# Nanobody mutants against tellurite resistance protein TehB

Target, TehB from Rhodobacterales: MRPAVPSTLQKYSESPLFDQDTVPDALLRDHNTKAGVWGLIVVSEGALTYLRDAHPAQIVTADAPAVIYPEEPHSVHPKGKVRFKVEFYRLPKEGEAE

Starting nanobody (numbered sequentially, not by an antibody scheme): QVQLVETGGGLVQTGGSLRLSCKASGRGFSNYVMGWFRQAPGKERDFVAKIGWNGSSTTYADSVKGRFTISRDNASNMVYLLMNNLKPEDTAVYYCAAAFPDPPDPEDVEEWDYWGQGTQVTVSS

Modelled complex:
Amino acid sequence: MRPAVPSTLQKYSESPLFDQDTVPDALLRDHNTKAGVWGLIVVSEGALTYLRDAHPAQIVTADAPAVIYPEEPHSVHPKGKVRFKVEFYRLPKEGEAE
Amino acid sequence: QVQLVETGGGLVQTGGSLRLSCKASGRGFSNYVMGWFRQAPGKERDFVAKIGWNGSSTTYADSVKGRFTISRDNASNMVYLLMNNLKPEDTAVYYCAAAFPDPPDPEDVEEWDYWGQGTQVTVSS
């Protein structure tokens, strides 16, 4: 099953690979991206819990990535050993590569 | 949760050089994008430079490109700004900043999550 970041968006950055010990504090607490910035949580090993207000807890695995929506408060919580990264997307700016 | 402390400011003559340092404390320093801003008297806080996670990329304001160099040392939790060929227009309080995620608009101060208290740089004419 593959969630969709809108096809009109372009990846402009990606995080380092995190594990259960290196996940940034910002992701462990209710945090949100700015307007227009989407994320895709990509797990390569293990699992984490992805939490958003008014949504059931979502288990994120290699087969089940999660979408971070702009301005939506969220947090992630490793379920034991995990390896993951976050890809960041937004609308292309004038003059950026297609 | 991340604390940033700038040092290395001071008085320098036009054409001179300074290196600013920013010590970060807190967990996961290598996972933050780091940058420098400056604020001249009566002006807004302006973007100077940005360096990506683990030093993978750099971005500079046009006014400092070719003169300033941002670098980082994740082992010591340090960010540096080497400023060469300084001009009176570079006089400002310089601020270290940190962000997650990588700011799509690094010039926008609201994209940055943590800030230091600043260090004064004065370039005499």

All structures and outcomes described here were computed, and none was measured in an experiment.

## D105->T

The CDR3 mutation D105->T was predicted to leave binding about the same. It replaced a negative charge with a small, neutral side chain. Neither the starting nanobody nor the mutant had a reliable placement on TehB, so no contacts could be compared. The starting sequence remained the template, the best design so far and the basis for the next mutant.

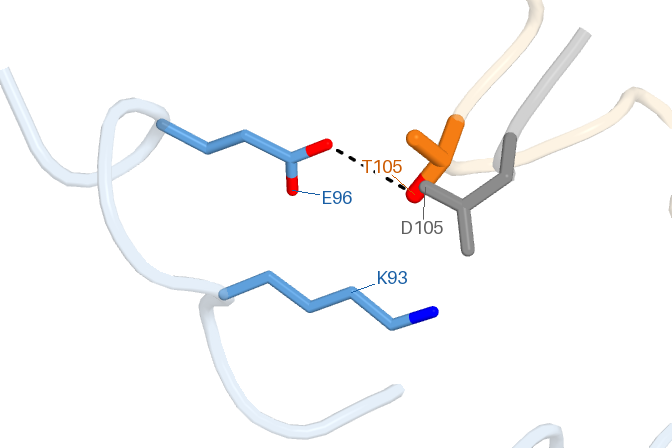
D105->T near target K93 and E96, with the old side chain in gray, the new one in orange and target residues in blue. Dashes in these pictures mark polar contacts in a single prediction; the description keeps to bonds found in a majority of the models.

## D102->E

D102->E, also in CDR3, was predicted to diminish binding. Glutamate keeps the charge of aspartate and extends its reach by one methylene group. The binding mode was uncertain with either residue, leaving the decline unexplained, and the template was kept.

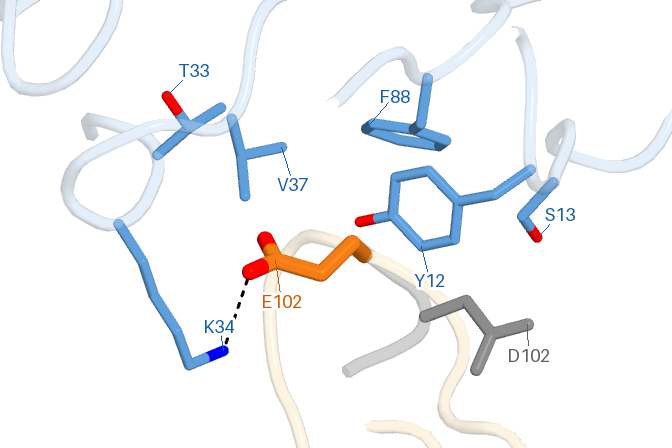
D102->E with target Y12, S13, T33, K34, V37 and F88.

## P104->N

With P104->N, predicted binding was essentially unchanged. Exchanging this CDR3 proline for a polar residue should allow the loop more freedom, but the nanobody still found no well-defined position on the target. The mutation was not retained.

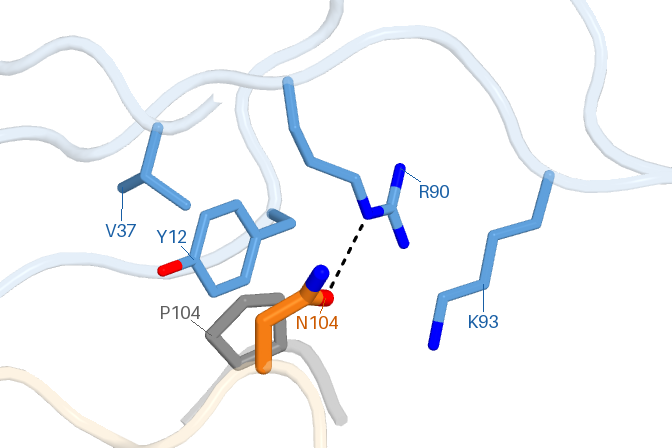
P104->N with target Y12, V37, R90 and K93.

## S30->A

The S30->A mutant was predicted to bind about as tightly as the template. The mutation removed a hydroxyl group from CDR1. The serine had no dependable contacts to compare, and the alanine only grazed target P16, apparently too little to matter. The template stayed as it was.

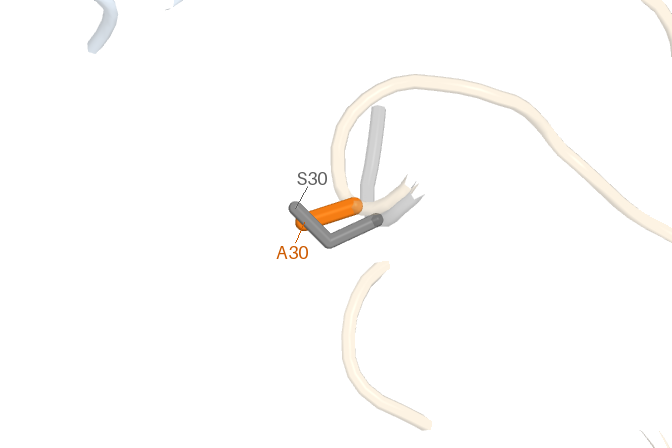
S30->A, with no target residue close enough to be drawn.

## D102->F

D102->F was predicted to weaken binding and was discarded. It put a large aromatic ring in place of a small acid in CDR3. Placement on the target remained uncertain, so the loss could not be traced to a particular clash or missing bond.

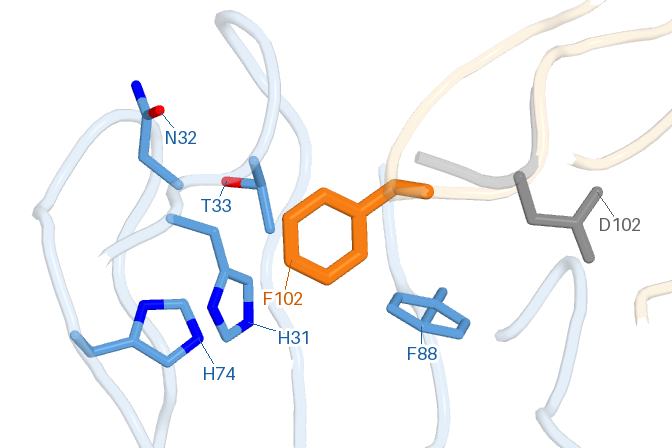
D102->F with target H31, N32, T33, H74 and F88, the old binder laid onto the new pose.

## R27->Q + D102->E

The double mutant R27->Q + D102->E was predicted to bind more weakly than the template. It combined the loss of a positive charge in CDR1 with the longer acid in CDR3, and it too lacked a credible binding mode. The direction matched that of D102->E alone, so adding glutamine had not rescued that mutant. Neither mutation was kept.

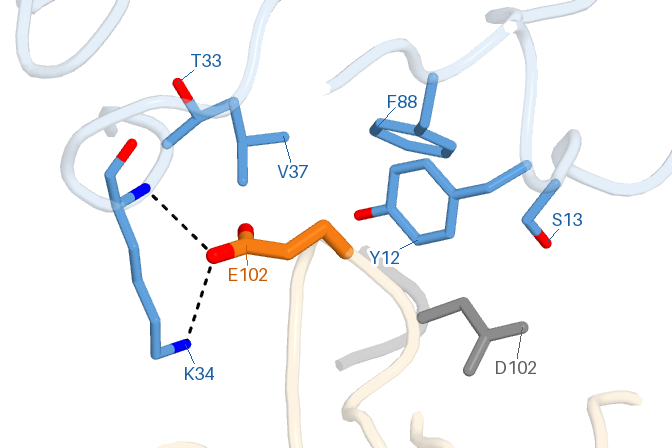
D102->E in the double mutant, with target Y12, S13, T33, K34, V37 and F88.

## P103->W

Introducing P103->W into CDR3 was predicted to diminish binding. Tryptophan offers a broad surface for packing but lacks proline's restraint on the backbone. With no trustworthy pose before or after, the cause remained open, and the template kept its proline.

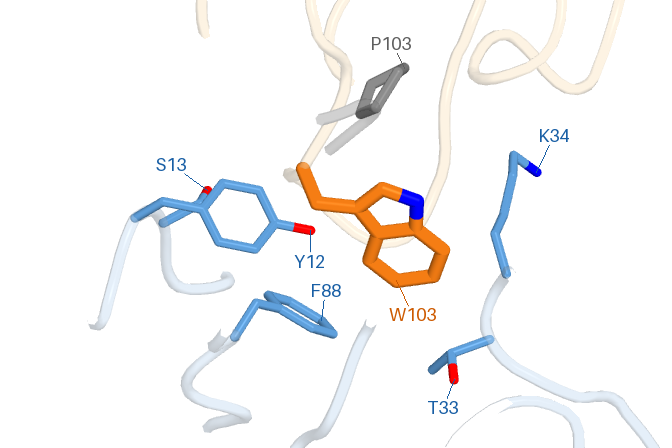
P103->W with target Y12, S13, T33, K34 and F88.

## R27->Q + F29->A + P104->I

Together, R27->Q + F29->A + P104->I were predicted to boost binding, and the nanobody now adopted a well-defined pose. In CDR1, the Q27 side chain hydrogen-bonded to the backbone of target D21 and V23. Its own backbone paired with that of target D25, and it packed against D25 and L28 in the target's helix. A29 made no lasting contact. In CDR3, I104 lay against target Y12, V37 and R90.

A neutral amide suits exposed backbone, while a branched hydrocarbon suits aromatic and aliphatic surfaces, so the two loops may each have gained an anchor. The individual contributions could not be separated. This mutant became the template.

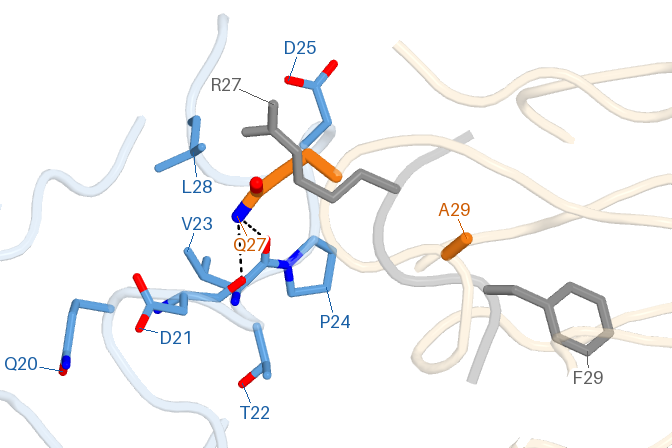
R27->Q and F29->A with target Q20, D21, T22, V23, P24, D25 and L28.

## F100->G + D102->M

F100->G + D102->M was predicted to diminish binding sharply. In the template's CDR3, F100 packed against target F18, P24, L27, H31 and F88, and its backbone hydrogen-bonded to H31. Binder D102 bonded to target Y12 through its backbone and to S13 through its side chain.

Glycine removed the hydrophobic ring, and methionine removed the polar group that had engaged the serine. Either change could have caused the accompanying loss of a defined pose, and both were discarded.

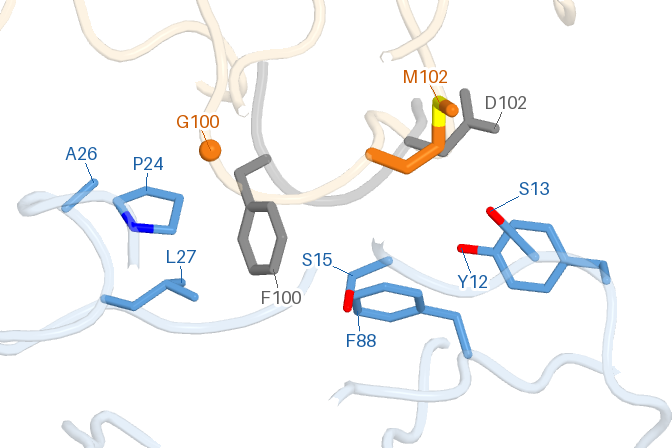
F100->G and D102->M with target Y12, S13, S15, P24, A26, L27 and F88.

## F100->I

The single mutation F100->I was predicted to have little effect on binding. Of the target residues covered by the phenylalanine, isoleucine retained only L27. Elsewhere, binder Q27 stopped packing against target D25 and L28, and binder D102 lost its backbone bond to target Y12.

The thinner set of contacts did not explain the unchanged outcome, although it suggested that a branched hydrophobic residue could stand in for the ring. The template retained F100.

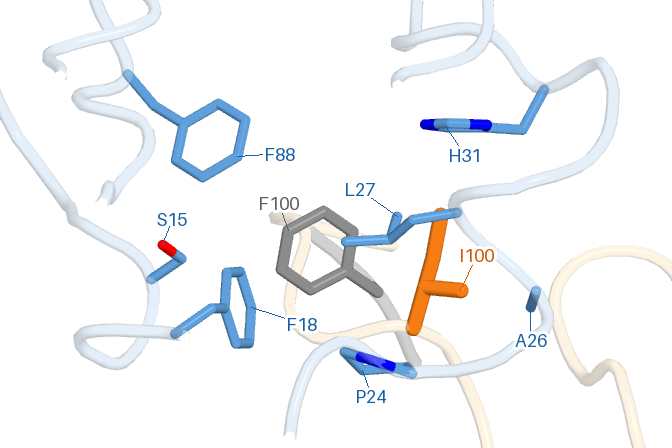
F100->I with target S15, F18, P24, A26, L27, H31 and F88.

## G28->T + P101->Y

The mutant carrying G28->T + P101->Y was predicted to bind far more weakly. G28 in CDR1 had lightly brushed target T22, V23 and P24, while P101 in CDR3 had rested on target F88. The mutant could no longer be placed reliably.

Both mutations added bulk and altered backbone freedom. Threonine may have crowded the target loop or disfavored a conformation open to glycine, but this pair alone could not show which mutation was responsible. The template was unchanged.

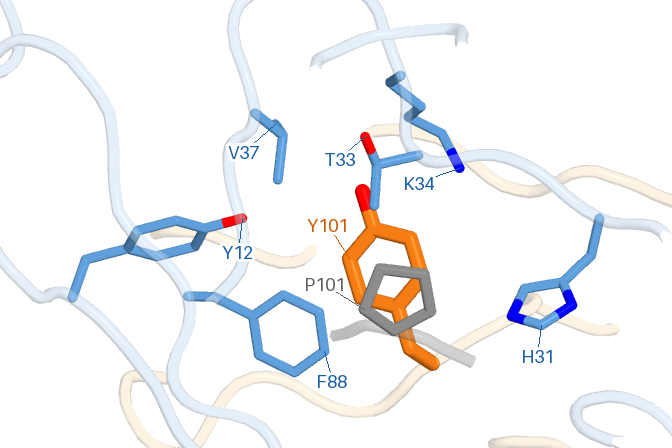
P101->Y in the double mutant, with target Y12, H31, T33, K34, V37 and F88.

## Y32->V

On its own, Y32->V was predicted to cause a large drop in binding. This CDR1 tyrosine had packed on target P24 and A26 and hydrogen-bonded to the backbone of D25 and A26, at the start of the target's helix. Valine is shorter and has no hydroxyl, so it probably could fill neither role. The defined pose disappeared, and Y32 was kept.

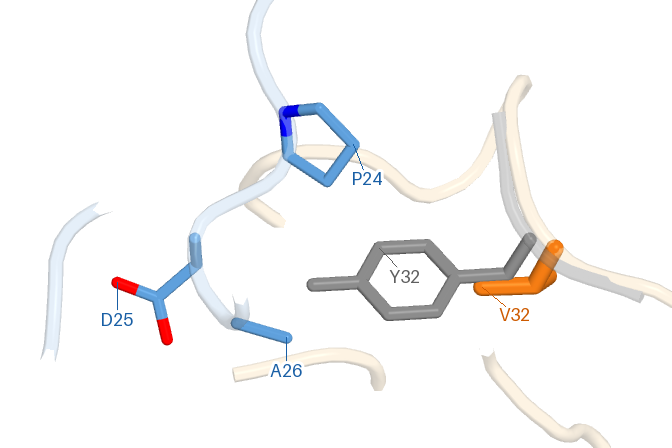
Y32->V with target P24, D25 and A26.

## P101->Y + D102->E

P101->Y + D102->E was predicted to boost binding. Whereas the proline had contacted only target F88, Y101 also packed on T33 and V37 and hydrogen-bonded to the backbone of K34. Binder E102 kept the backbone bond to target Y12 and packed on Y12 and S13, but lacked the aspartate's hydrogen bond to S13.

Elsewhere, binder Y114 gained contact with target A26. Binder Q27 lost its packing on target L28, binder Y32 its bond to target D25, and binder F100 its contact with target F18.

The tyrosine's reach and hydroxyl offered a plausible explanation, though neither mutation was tested alone on this template. The result also pointed to G28->T as the likelier liability in the earlier pair, and showed that E102, unfavorable in the starting sequence, was acceptable in this setting. The mutant became the template.

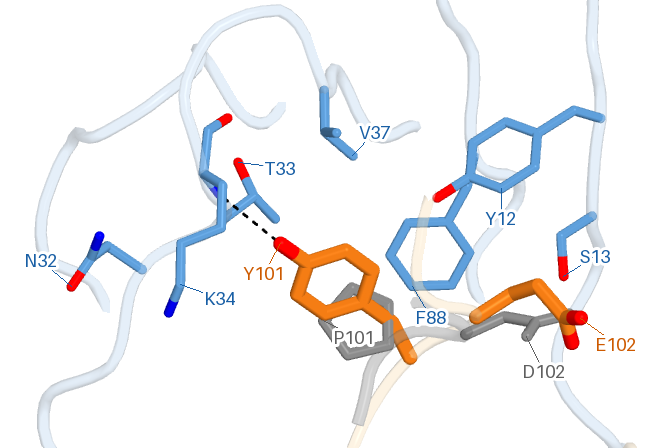
P101->Y and D102->E with target Y12, S13, N32, T33, K34, V37 and F88.

## N31->L + Y32->L + F100->L

The three leucines of N31->L + Y32->L + F100->L were predicted to diminish binding severely. In the template, binder N31 packed on target F18 and P24 and hydrogen-bonded to the backbone of T22. Binder Y32 lay against target P24 and A26, and binder F100 against target A26, L27 and H31.

The mutant had no settled pose and was dropped. Leucine cannot form the asparagine's side-chain bond or reproduce a flat aromatic face. Given the earlier single mutants, the CDR1 changes were more suspect than F100->L, but none was isolated here.

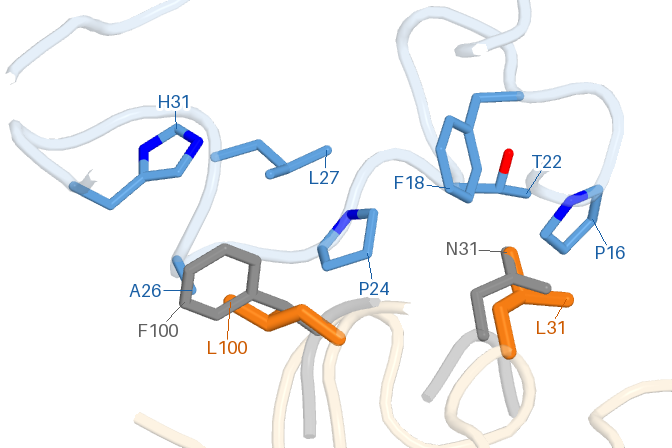
N31->L and F100->L with target P16, F18, T22, P24, A26, L27 and H31.

## Q27->R

The reversion Q27->R was predicted to make the nanobody bind much more weakly. The CDR1 glutamine had packed on target D21 and D25, bonded to the backbone of V23 and paired backbone to backbone with D25. With arginine, the pose became uncertain.

Despite the neighboring target aspartates, a positive charge was no substitute, perhaps because the shorter amide fitted the loop's backbone better. Q27 stayed in the template and evidently mattered there, although it had not been sufficient in the earlier pairing with D102->E.

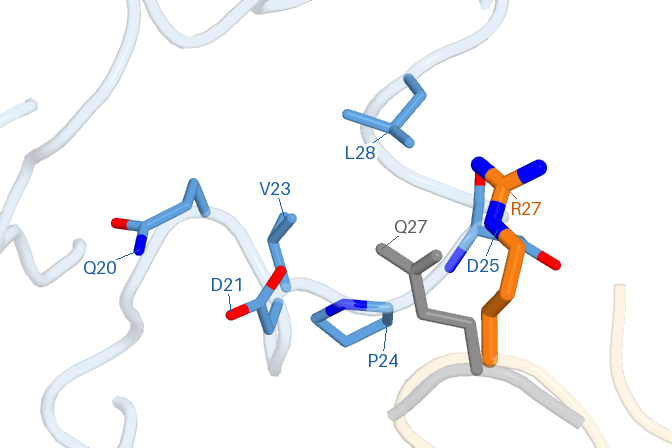
Q27->R with target Q20, D21, V23, P24, D25 and L28, the mutant laid onto the earlier design's pose.

## S56->G

For S56->G in CDR2, a steep fall in binding was predicted. The serine had made no persistent contact with the target, yet the mutant lost its defined pose. The contacts did not explain this, and added loop flexibility was only a possibility. The serine was retained.

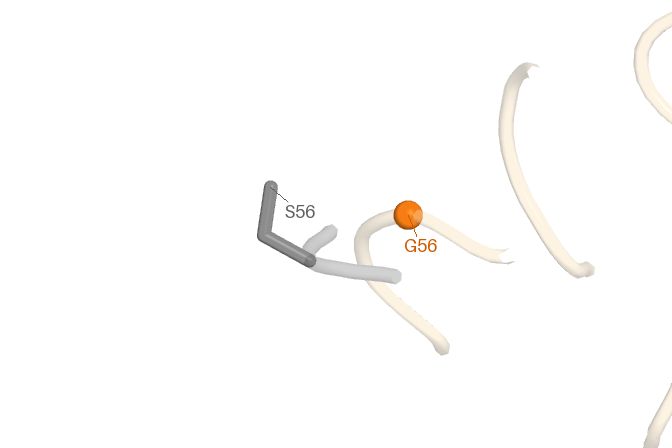
S56->G, with no target residue near enough to be drawn.

## Y101->E + E102->P

Y101->E + E102->P was predicted to diminish binding. Binder E101 still packed on target T33 and F88 and bonded to the backbone of K34. It added packing and a salt bridge with K34, but no longer reached V37. Binder P102 preserved the contacts with target Y12 and S13 and added F88, while binder F100 gained packing on target F18, P24 and V86.

These additions did not translate into a better prediction. An exposed salt bridge may have been poor compensation for the aromatic ring, or proline may have strained CDR3. The template was kept.

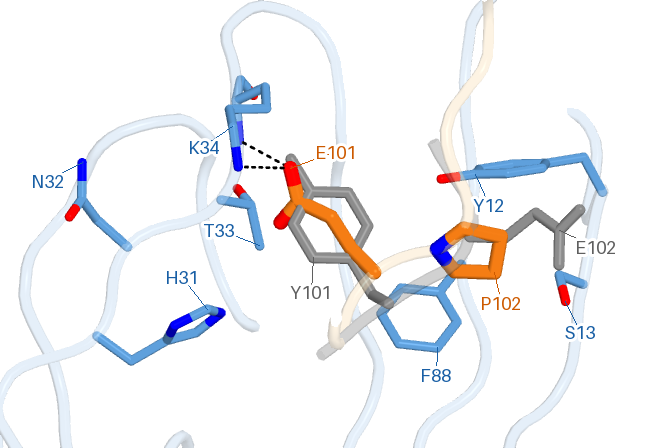
Y101->E and E102->P with target Y12, S13, H31, N32, T33, K34 and F88.

## D113->G

The D113->G mutant was predicted to bind more tightly. This CDR3 aspartate had made only marginal contact with target K34, and the glycine had no steady partner. In CDR1, binder Q27 gained a hydrogen bond to the backbone of target Q20.

Any benefit was therefore probably indirect. Removing the charge or freeing the backbone may have let the nanobody settle differently, though the contacts did not establish how. The mutant became the template.

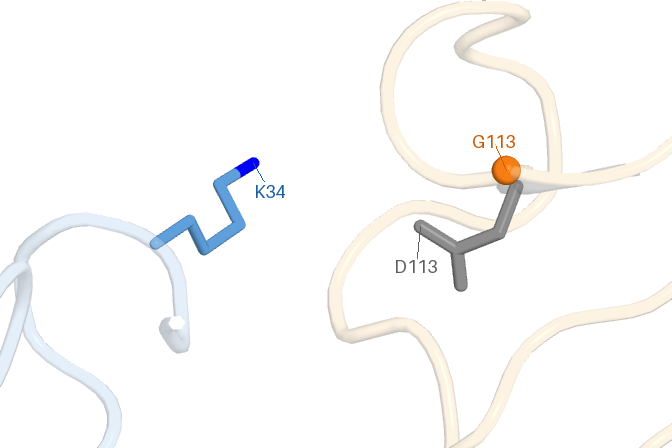
D113->G with target K34.

## Y32->N + F100->D

Y32->N + F100->D was predicted to diminish binding greatly. Binder Y32 had packed on target P24 and A26 and bonded to the A26 backbone, while binder F100 had covered target A26, L27 and H31. Small polar side chains replaced both rings, and no reliable pose remained.

Asparagine was probably too short to replace the tyrosine, and aspartate would have put a charge against a largely nonpolar surface. Their effects were not separated, and neither was kept.

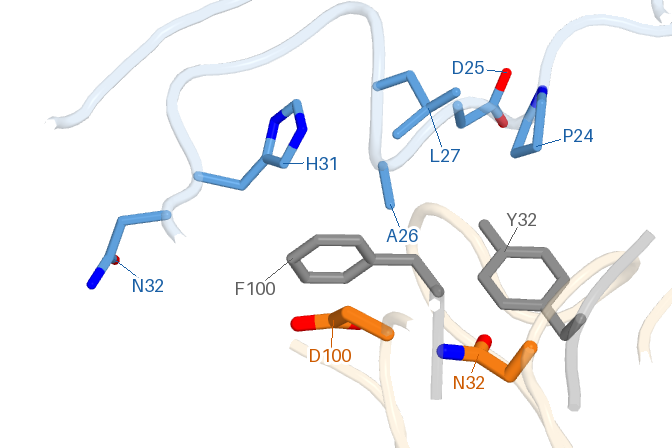
F100->D and Y32->N with target P24, D25, A26, L27, H31 and N32.

## Final design and what the target favors

The best design carried R27->Q + F29->A + P101->Y + D102->E + P104->I + D113->G. It was predicted to bind far more tightly than the starting nanobody, with a confidently modelled interface.

Final sequence: QVQLVETGGGLVQTGGSLRLSCKASGQGASNYVMGWFRQAPGKERDFVAKIGWNGSSTTYADSVKGRFTISRDNASNMVYLLMNNLKPEDTAVYYCAAAFYEPIDPEDVEEWGYWGQGTQVTVSS

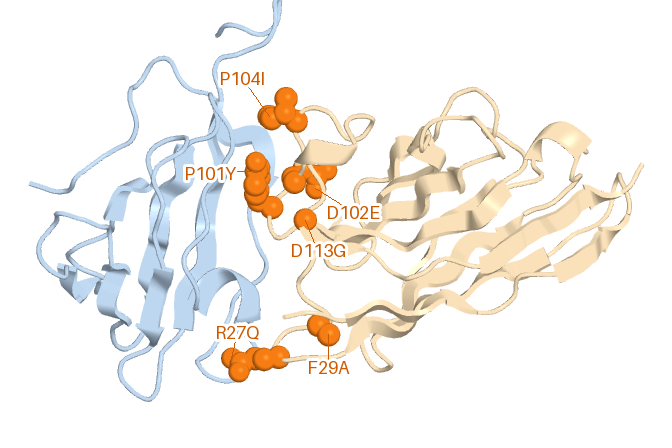
The whole final complex, with the target in pale blue, the binder in pale orange and side chains that differ from the start as orange spheres.

Along the target's Q20 to A26 segment, the predictions favored CDR1 side chains that could both pack and hydrogen-bond to backbone. These were a neutral glutamine at binder position 27, an asparagine at 31 and a tyrosine at 32. Single mutants supported Q27 and Y32 directly, whereas the case for N31 was less certain.

In CDR3, the predictions favored a hydrophobic residue at 100 against target L27, with phenylalanine and isoleucine performing similarly. The best design paired this with tyrosine at 101, spanning target T33, K34, V37 and F88, and isoleucine at 104, against target Y12, V37 and R90, although both arrived alongside other mutations. Position 102 bonded to target Y12 through its backbone, and its preferred side chain depended on context. Glycine was favored over aspartate at 113. Binder W53 also packed on target E14, S15, P16 and F88, but was never varied.

The predictions argued against arginine at binder position 27, smaller replacements for Y32 and glycine at 56. Less directly, they disfavored threonine at 28 and glycine or aspartate at 100. Placing an opposite charge near target D21, D25 or K34 brought no predicted gain, and the preferred design relied mainly on hydrophobic packing and backbone hydrogen bonds.